The target is a DUF2147 domain-containing protein from Methylophilaceae, or possibly one domain of it, and the binder is a 112-residue nanobody. Every structure and outcome here is a prediction, with no binding measurements behind it.

Target sequence: MKKYLFLMLMFISTSLLAADQWPIGKWNMLDDFTESPEAIIQISALKAGGFEGKIIEVFPDPEDDPVDVCKPCVGLDKNKPIIGLVVFKQLKFNAKKELVGKVLDPDSGKIYNCQLKPLPNNRMELHVIVNRLISQDRYLSLAK

Starting design: EVQLVESGGGLVQAGGSLRLSCVASGIDFSRSAFAWYRQPPGNERDWVATIQRSSTSYADSVKGRFTVSRDNAKNTLYLQMNSLEPEDTATYYCWDIANDIWGQGTLVTVSS

Modelled complex:
């Protein structure tokens, strides 16, 4: 009788100490050349399962013309404001426990298959599959 | 808990002006990005303006007529609407982008 009570307390304790799990959080999308943040993306869990990533802040180069909306986007994303735009779409863990989904490039309006991979030091890699022959990598760092 | 409450809507004649307010509670207001949206009768919710700290952006249909601003001391977002047109008739909503929280809306009716 008393042995089962100790096991129950250990189980409850581990559940209550769980923090937000990767990939949830606010992430700096890093510029490839400067390593400075160009945007902050908030990754959140979806009620239906999986995750999405939304632009919540942008850091434009002062010499560039402002870009307020996604003019090249299509469908439901057409002319949506950049701040508030969902760019990581329907991220889910596959059978290999890899986090995969779609990524929207606001500059081109194109949507690509992608994978997110955790890296050391509160970073992650965004792997973008452009086509069967070409892929690109981007890097994010946890913003706090 | 995060709450947004819009106010300042009403009936106004074409060419007139109106200022909407959105009072926020339960958030770090000064660090948050907000947007105004509007829903014309029988239509979808359309983007109007966004404010990120001090940076602002506007839909083409309202540029030069509408100004979004914030008062961090009052946790209040404003939308100043000038040169109003009947096409501006809608329910106006404020949106806390990061928390995905919407206000209940305030109705603006512009009569010709």
């Amino acid at each position: 009788m008393k042995k089962y009570l100790f096991l129950m307390l250990m189980f409850i304790s581990t559940s209550l100490l769980a923090a937000d799990q990767w990939p949830i959080g606010k992430w700096n999308m890093l510029d490839d050349f400067t390593e400075s943040p160009e945007a902050i993306i908030q990754i959140s869990a979806l009620k239906a399962g999986g995750f999405e990533g939304k632009i919540i802040e942008v850091f434009p180069d002062p010499e560039d013309d402002p870009v307020d909306v996604c003019k090249p986007c299509v469908g439901l994303d057409k002319n949506k404001p950049i701040i508030g735009l969902v760019v990581f779409k329907q991220l889910k863990f596959n059978a290999k426990k890899e986090l995969v989904g779609k990524v929207l490039d606001p500059d081109s309006g194109k949507i690509y298959n992608c994978q997110l991979k955790p890296l050391p030091n509160n970073r992650m890699e965004l792997h973008v599959i452009v086509n069967r022959l070409i892929s690109q990598d981007r890097y994010l760092s946890l913003a706090k | 808990e995060v709450q947004l409450v819009e106010s300042g809507g009403g009936l106004v004649q074409a060419g007139g002006s109106l200022r909407l307010s959105c009072v926020a509670s339960g958030i770090d207001f000064s660090r948050s990005a907000f947007a105004w949206y509007r829903q014309p009768p029988g239509n979808e919710r359309d983007w109007v303006a966004t404010i990120q700290r001090s940076s602002t952006s506007y839909a083409d249909s309202v540029k030069g007529r509408f100004t979004v601003s914030r008062d961090n001391a009052k946790n209040t977002l404003y939308l100043q609407m000038n040169s109003l047109e009947p096409e501006d008739t809608a329910t106006y909503y404020c949106w806390d982008i990061a928390n995905d929280i919407w206000g209940q809306g305030t109705l603006v009716t512009v009569s010709s």

Numbering runs sequentially along each chain, without an antibody scheme. The starting design sits across target strands and loops. Its framework W47 rests on target V69 and P81. In CDR2, T50 lies against target I83, and S57 against target D68. Binder Q52 touches target E57 and I83 and hydrogen-bonds to the target V58 backbone, while R53 forms a salt bridge with target E57.

In CDR3, W95 covers target G84. Binder I97 leans on target I83 and A98 on target I56, and their backbones hydrogen-bond to target K54 and Q42, respectively. This design is the first template, the best design so far, from which each mutant is made and against which it is judged.

## Mutant 1

Under Q52->N, W95->F and I97->L, predicted affinity for the target drops sharply. No reliable pose emerges. Asparagine shortens the side chain that reached the target V58 backbone, phenylalanine offers less surface to target G84, and leucine moves the branch beside target I83. Each change is conservative, yet the combination is poorly tolerated.

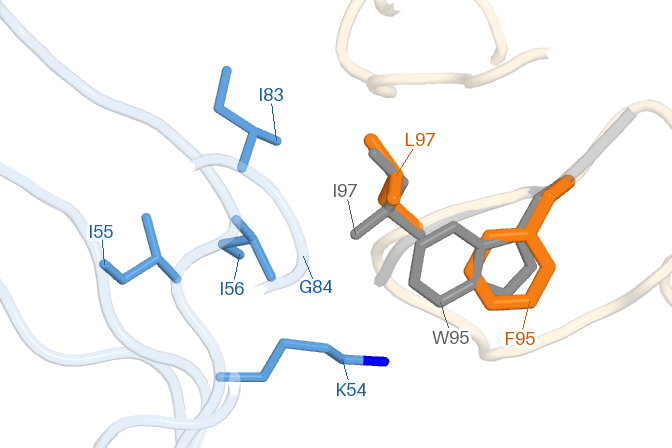
I97->L and W95->F overlaid on the template pose near target K54, I83 and G84, with old side chains gray, new ones orange and target residues blue. Here and below, any dashes link polar atoms that lie close in one sampled model; only those that persist from model to model count as bonds in the text.

## Mutant 2

Once Y58->N, W95->F and D100->G are made, the binder is expected to grip far more loosely than the template. Its placement is uncertain. Binder Y58 only grazed target D68, as D100 did target K54. Shrinking the ring over target G84 is a suspect again, though glycine could also loosen CDR3.

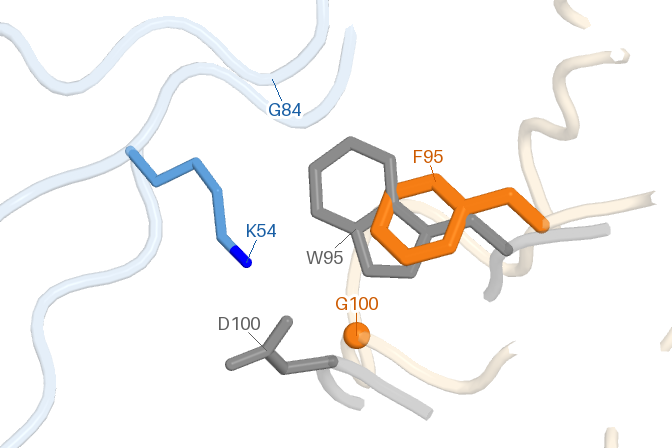
W95->F and D100->G with target K54 and G84.

## Mutant 3

If T50->K, S57->D and I97->R are made, the binder is predicted to bind much worse. No convincing complex forms. Positions 50 and 97 both lay against the hydrocarbon side chain of target I83, a poor partner for charges. The new aspartate may also be repelled by target D68.

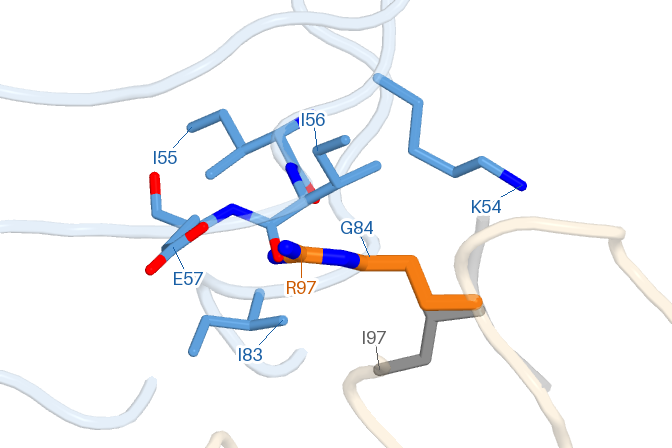
I97->R overlaid on the template pose near target K54, I56, I83 and G84.

## Mutant 4

Under I97->E and D100->Q, computed affinity falls steeply. The binder finds no dependable position. Glutamate could retain the backbone bond to target K54, but it brings a carboxylate toward nonpolar target I83. Glutamine meanwhile removes a negative charge near that lysine.

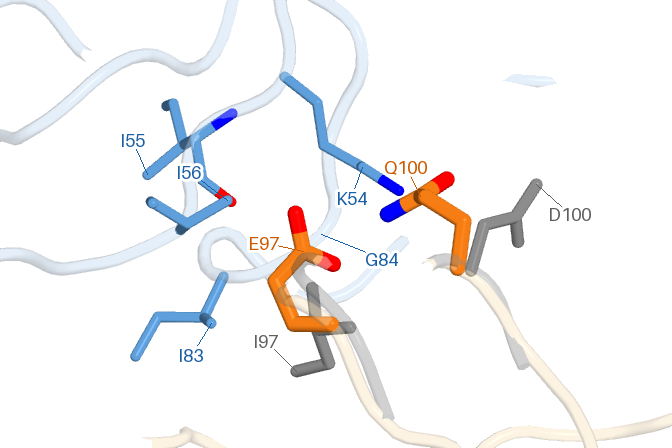
I97->E and D100->Q overlaid on the template pose near target K54, I56 and I83.

## Mutant 5

Once W95->E, I97->A and D100->S are made, the modelled grip is much looser than the template's. The pose is unresolved. An acid replaces the broad ring over target G84, alanine reduces the surface offered to target I83, and serine drops the charge near target K54. Their separate effects cannot be read from this result.

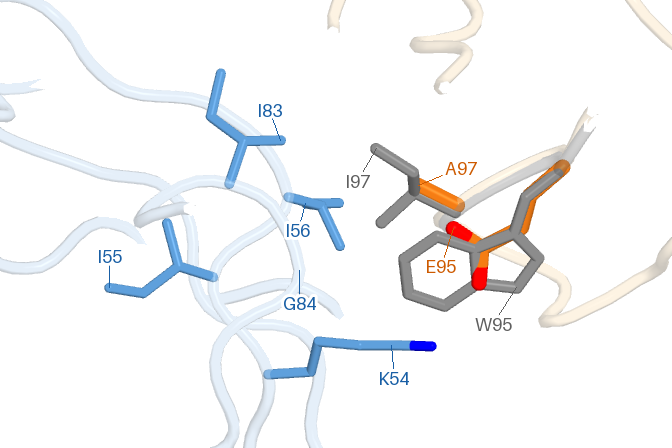
I97->A and W95->E overlaid on the template pose near target I56, I83 and G84.

## Mutant 6

With T50->M, R53->Y and I97->L, the binder is expected to bind far worse. No trustworthy pose is found. Methionine and leucine are greasy enough for target I83, so their shapes may be at fault. Alternatively, the cost may come from tyrosine, which cannot make the salt bridge to target E57.

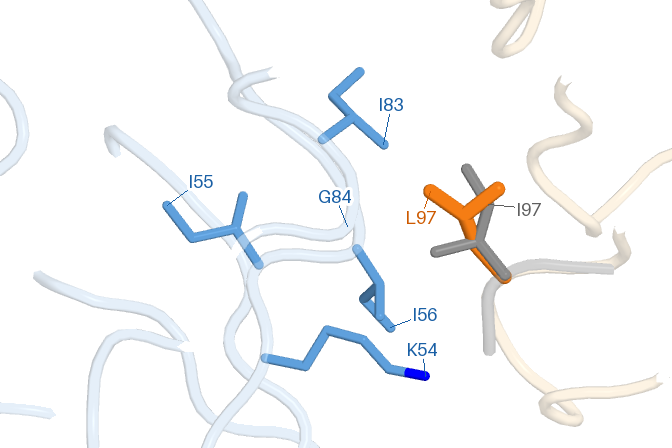
I97->L overlaid on the template pose near target K54, I56 and I83.

## Mutant 7

Under T50->R and R53->M, predicted affinity goes down a long way. The docking is again uncertain. The positive charge leaves its partner, target E57, and appears where compact threonine met target I83. Arginine is plausibly too long and too polar for that spot.

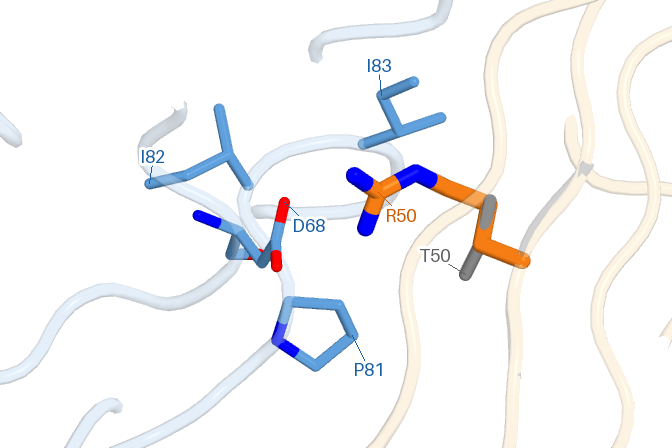
T50->R overlaid on the template pose near target D68, P81 and I83.

## Mutant 8

Once T50->I, R53->K and S57->V are made, the binder is predicted to hold the target far more loosely. It has no well-defined pose. Lysine keeps the charge facing target E57, but with less reach. The other mutations swap small hydroxyl side chains for larger hydrophobic ones beside target I83 and D68, where space may be limited.

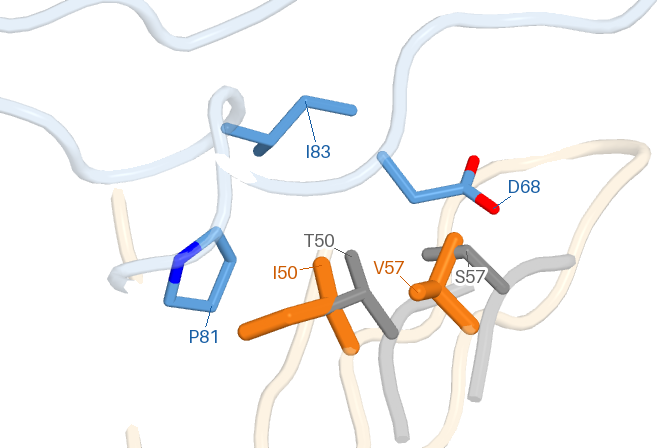
T50->I and S57->V with target D68, P81 and I83.

## Mutant 9

If Q52->S and I97->A are made, the binder is predicted to bind much better, and this mutant becomes the template. Binder S52 hydrogen-bonds to target E57, giving up glutamine's contacts with target V58 and I83. A97 keeps the backbone bond to target K54 but no longer touches target I83.

In CDR1, R31 now lies against target K26, despite their like charges, and bonds to the target K144 backbone. The binder loses the R53 salt bridge and the A98 bond to target Q42. The contacts alone do not explain so large a gain, though smaller side chains may let the loops seat more comfortably. I97->A also appeared in mutant 5, so its companions matter.

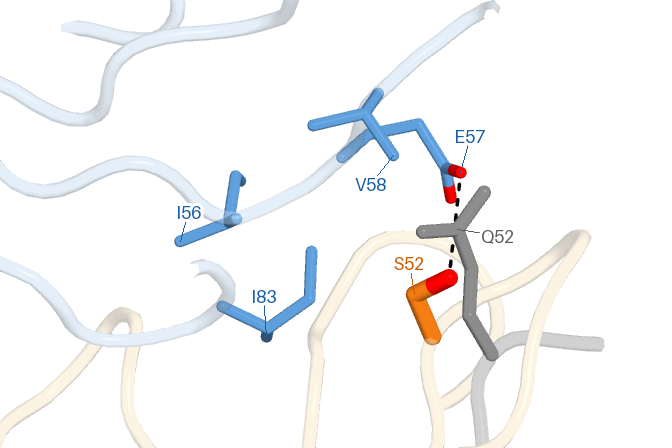
Q52->S with target I56, E57, V58 and I83.

## Mutant 10

Under S54->D, S55->R and T56->P, predicted affinity goes up, and all three mutations enter the template. Binder S55 only brushed target V58, whereas R55 lies along target P66 and forms a salt bridge with target D68. D54 gives up serine's hydrogen bonds to target E57. P56, like the threonine before it, makes no lasting contact, though it may stiffen the loop.

The pose shifts. Binder R53 regains its salt bridge with target E57 and bonds to the target V58 backbone, A33 meets target I83, and R31 leaves target K26 and K144. Pairing both arginines with acids probably helps, although no mutation is tested alone.

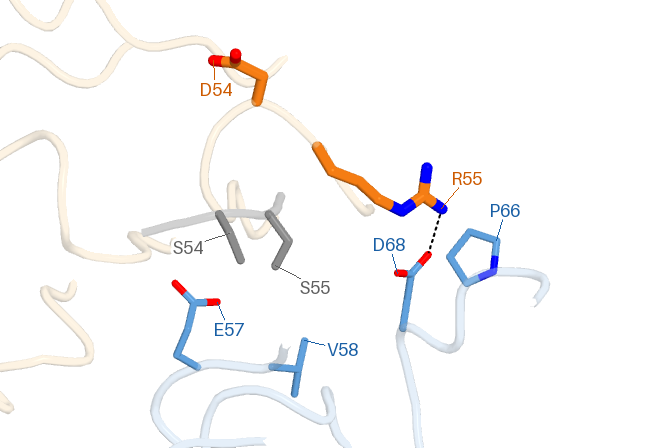
S55->R and S54->D with target E57, V58, P66 and D68.

## Mutant 11

Once S30->E and A97->P are made, the binder is expected to grip more loosely than the template. Position 30 stays clear of the target. In the current template A97 rests on target I56, while P97 touches target I83 and makes a backbone bond to target K54.

Binder A98 now meets target I56 but loses its backbone bond to target K26. W95 also loses contact with target I83, and R53 with the target V58 backbone. The rigid proline ring may be displacing its neighbours.

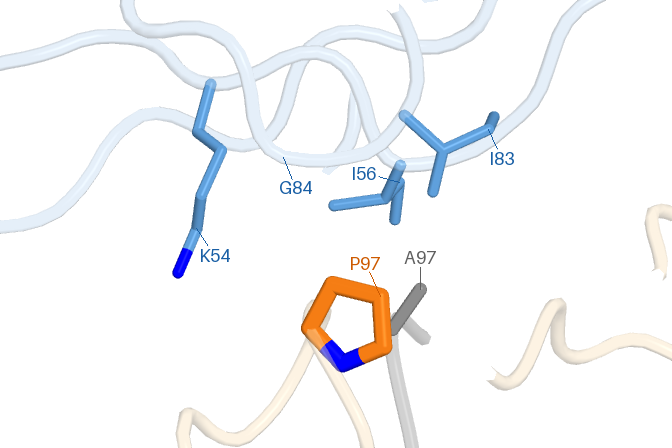
A97->P with target K54, I56, I83 and G84.

## Mutant 12

If A33->S, S57->D and D100->R are made, computed binding is far worse. No credible pose remains. In the template, D100 forms a salt bridge with target K54, so arginine would turn attraction into repulsion. Aspartate likewise sets like charges together at target D68, and serine adds polarity against target I83.

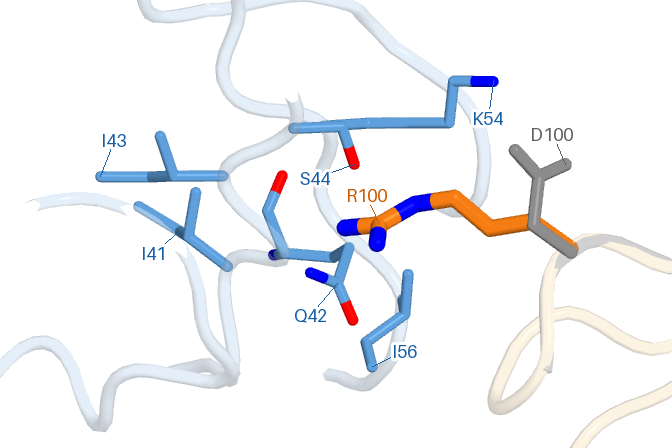
D100->R overlaid on the template pose near target Q42, S44, K54 and I56.

## Mutant 13

Under R53->F and D100->E, predicted affinity falls heavily. The binder cannot be placed with confidence. A phenylalanine side chain can neither pair with target E57 nor hydrogen-bond to the target V58 backbone. That seems the likelier cause, but the longer glutamate could also misalign the salt bridge with target K54.

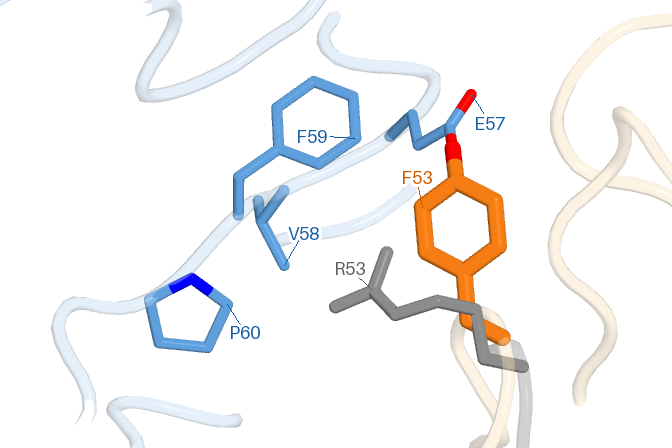
R53->F with target E57, V58, F59 and P60.

## Mutant 14

Once S52->N, S57->G and A97->P are made, the modelled grip is looser than the template's. Binder N52 trades serine's hydrogen bond to target E57 for one to the target V58 backbone, and touches target I83. G57 leaves target D68 and only skims target V67, while P97 contacts target I56 and I83.

Binder R55 loses its salt bridge. As in mutant 11, R53 lets go of target V58 and W95 of target I83, which suggests that the shared proline contributes.

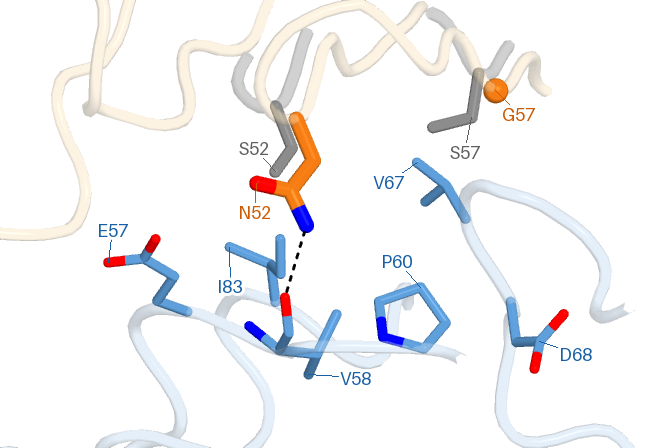
S52->N and S57->G with target E57, V58, V67, D68 and I83.

## Mutant 15

With R53->S, S57->I and A97->W, the binder is predicted to bind much worse. No clear docking is found. Serine lacks the charge and reach that engaged target E57 and V58. Isoleucine and tryptophan may crowd target D68 and I56, where small side chains sat.

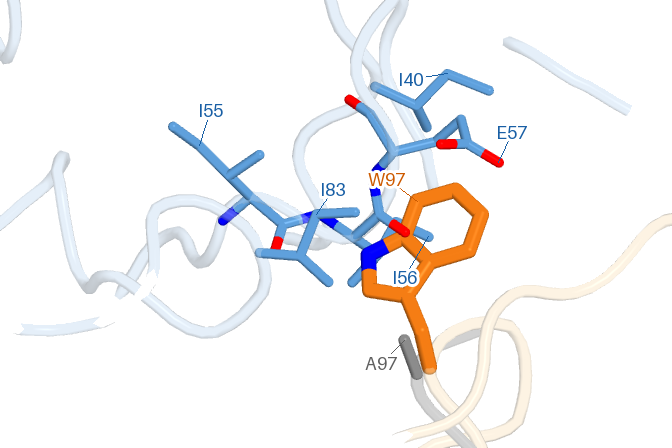
A97->W overlaid on the template pose near target I40, I56 and I83.

## Mutant 16

Under R55->S, A97->P and A98->L, expected affinity drops sharply. The pose becomes unreliable. Serine cannot reproduce arginine's pairing with target D68, and proline followed by a bulky leucine may disturb the binder backbone that bonded to target K26. Other mutants carrying P97 kept a pose, so proline alone is unlikely to explain this.

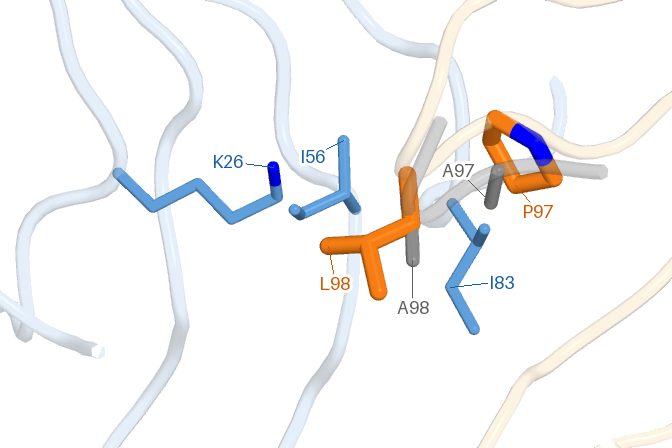
A98->L and A97->P overlaid on the template pose near target K26, I56 and I83.

## Mutant 17

Once R53->L and A97->I are made, the binder is predicted to grip more loosely than the template. L53 touches target E57 and bonds to it through the binder backbone, but has no charge to offer. I97 moves off target I56 onto target I83 and G84, and makes a backbone bond to target K54.

The pose shifts, with binder A33 sliding from target I83 to I56 and A98 meeting target Q42. R55 loses target P66 and D68. The new packing apparently fails to repay the lost salt bridges.

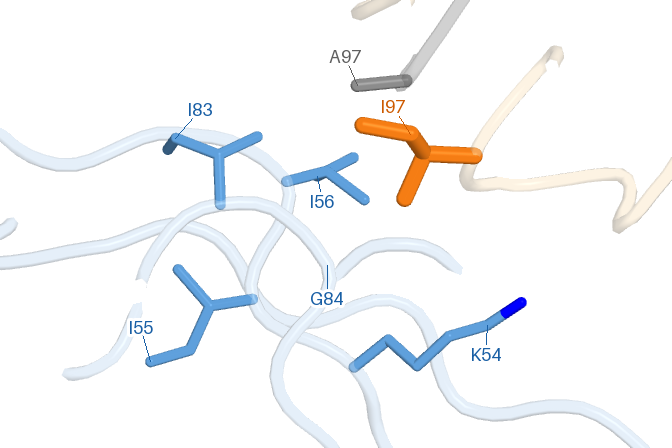
A97->I with target K54, I56, I83 and G84.

## What the target wants

The best design is mutant 10, carrying Q52->S, S54->D, S55->R, T56->P and I97->A. It is predicted to bind far better than the start, with moderate confidence in its interface.

Final design: EVQLVESGGGLVQAGGSLRLSCVASGIDFSRSAFAWYRQPPGNERDWVATISRDRPSYADSVKGRFTVSRDNAKNTLYLQMNSLEPEDTATYYCWDAANDIWGQGTLVTVSS

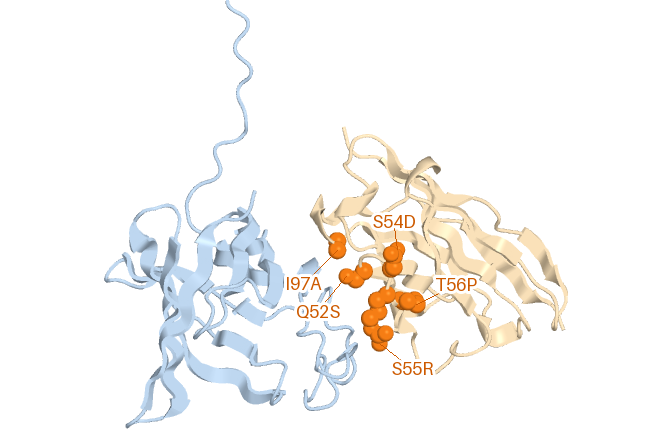
The whole final complex, with the target pale blue, the binder pale orange and side chains that differ from the start as orange spheres.

The predictions favor a close-fitting, largely nonpolar centre. Binder A33, T50 and W95 surround target I83, with the tryptophan also covering target G84. Framework W47 rests on target V69 and P81, and the small A97 meets target I56.

Around that centre, they favor complementary charges: binder R53 for target E57, R55 for target D68, and D100 for target K54. Small serines suit binder positions 52 and 57, beside target E57 and D68, and the A98 backbone bonds to target K26.

The predictions argue against charges beside target I83, like charges facing target D68 or K54, larger side chains at binder positions 50, 57 and 97, and replacing W95 or R53. Because every mutant combines mutations, these preferences are inferred from the overall pattern and are not established for any single position.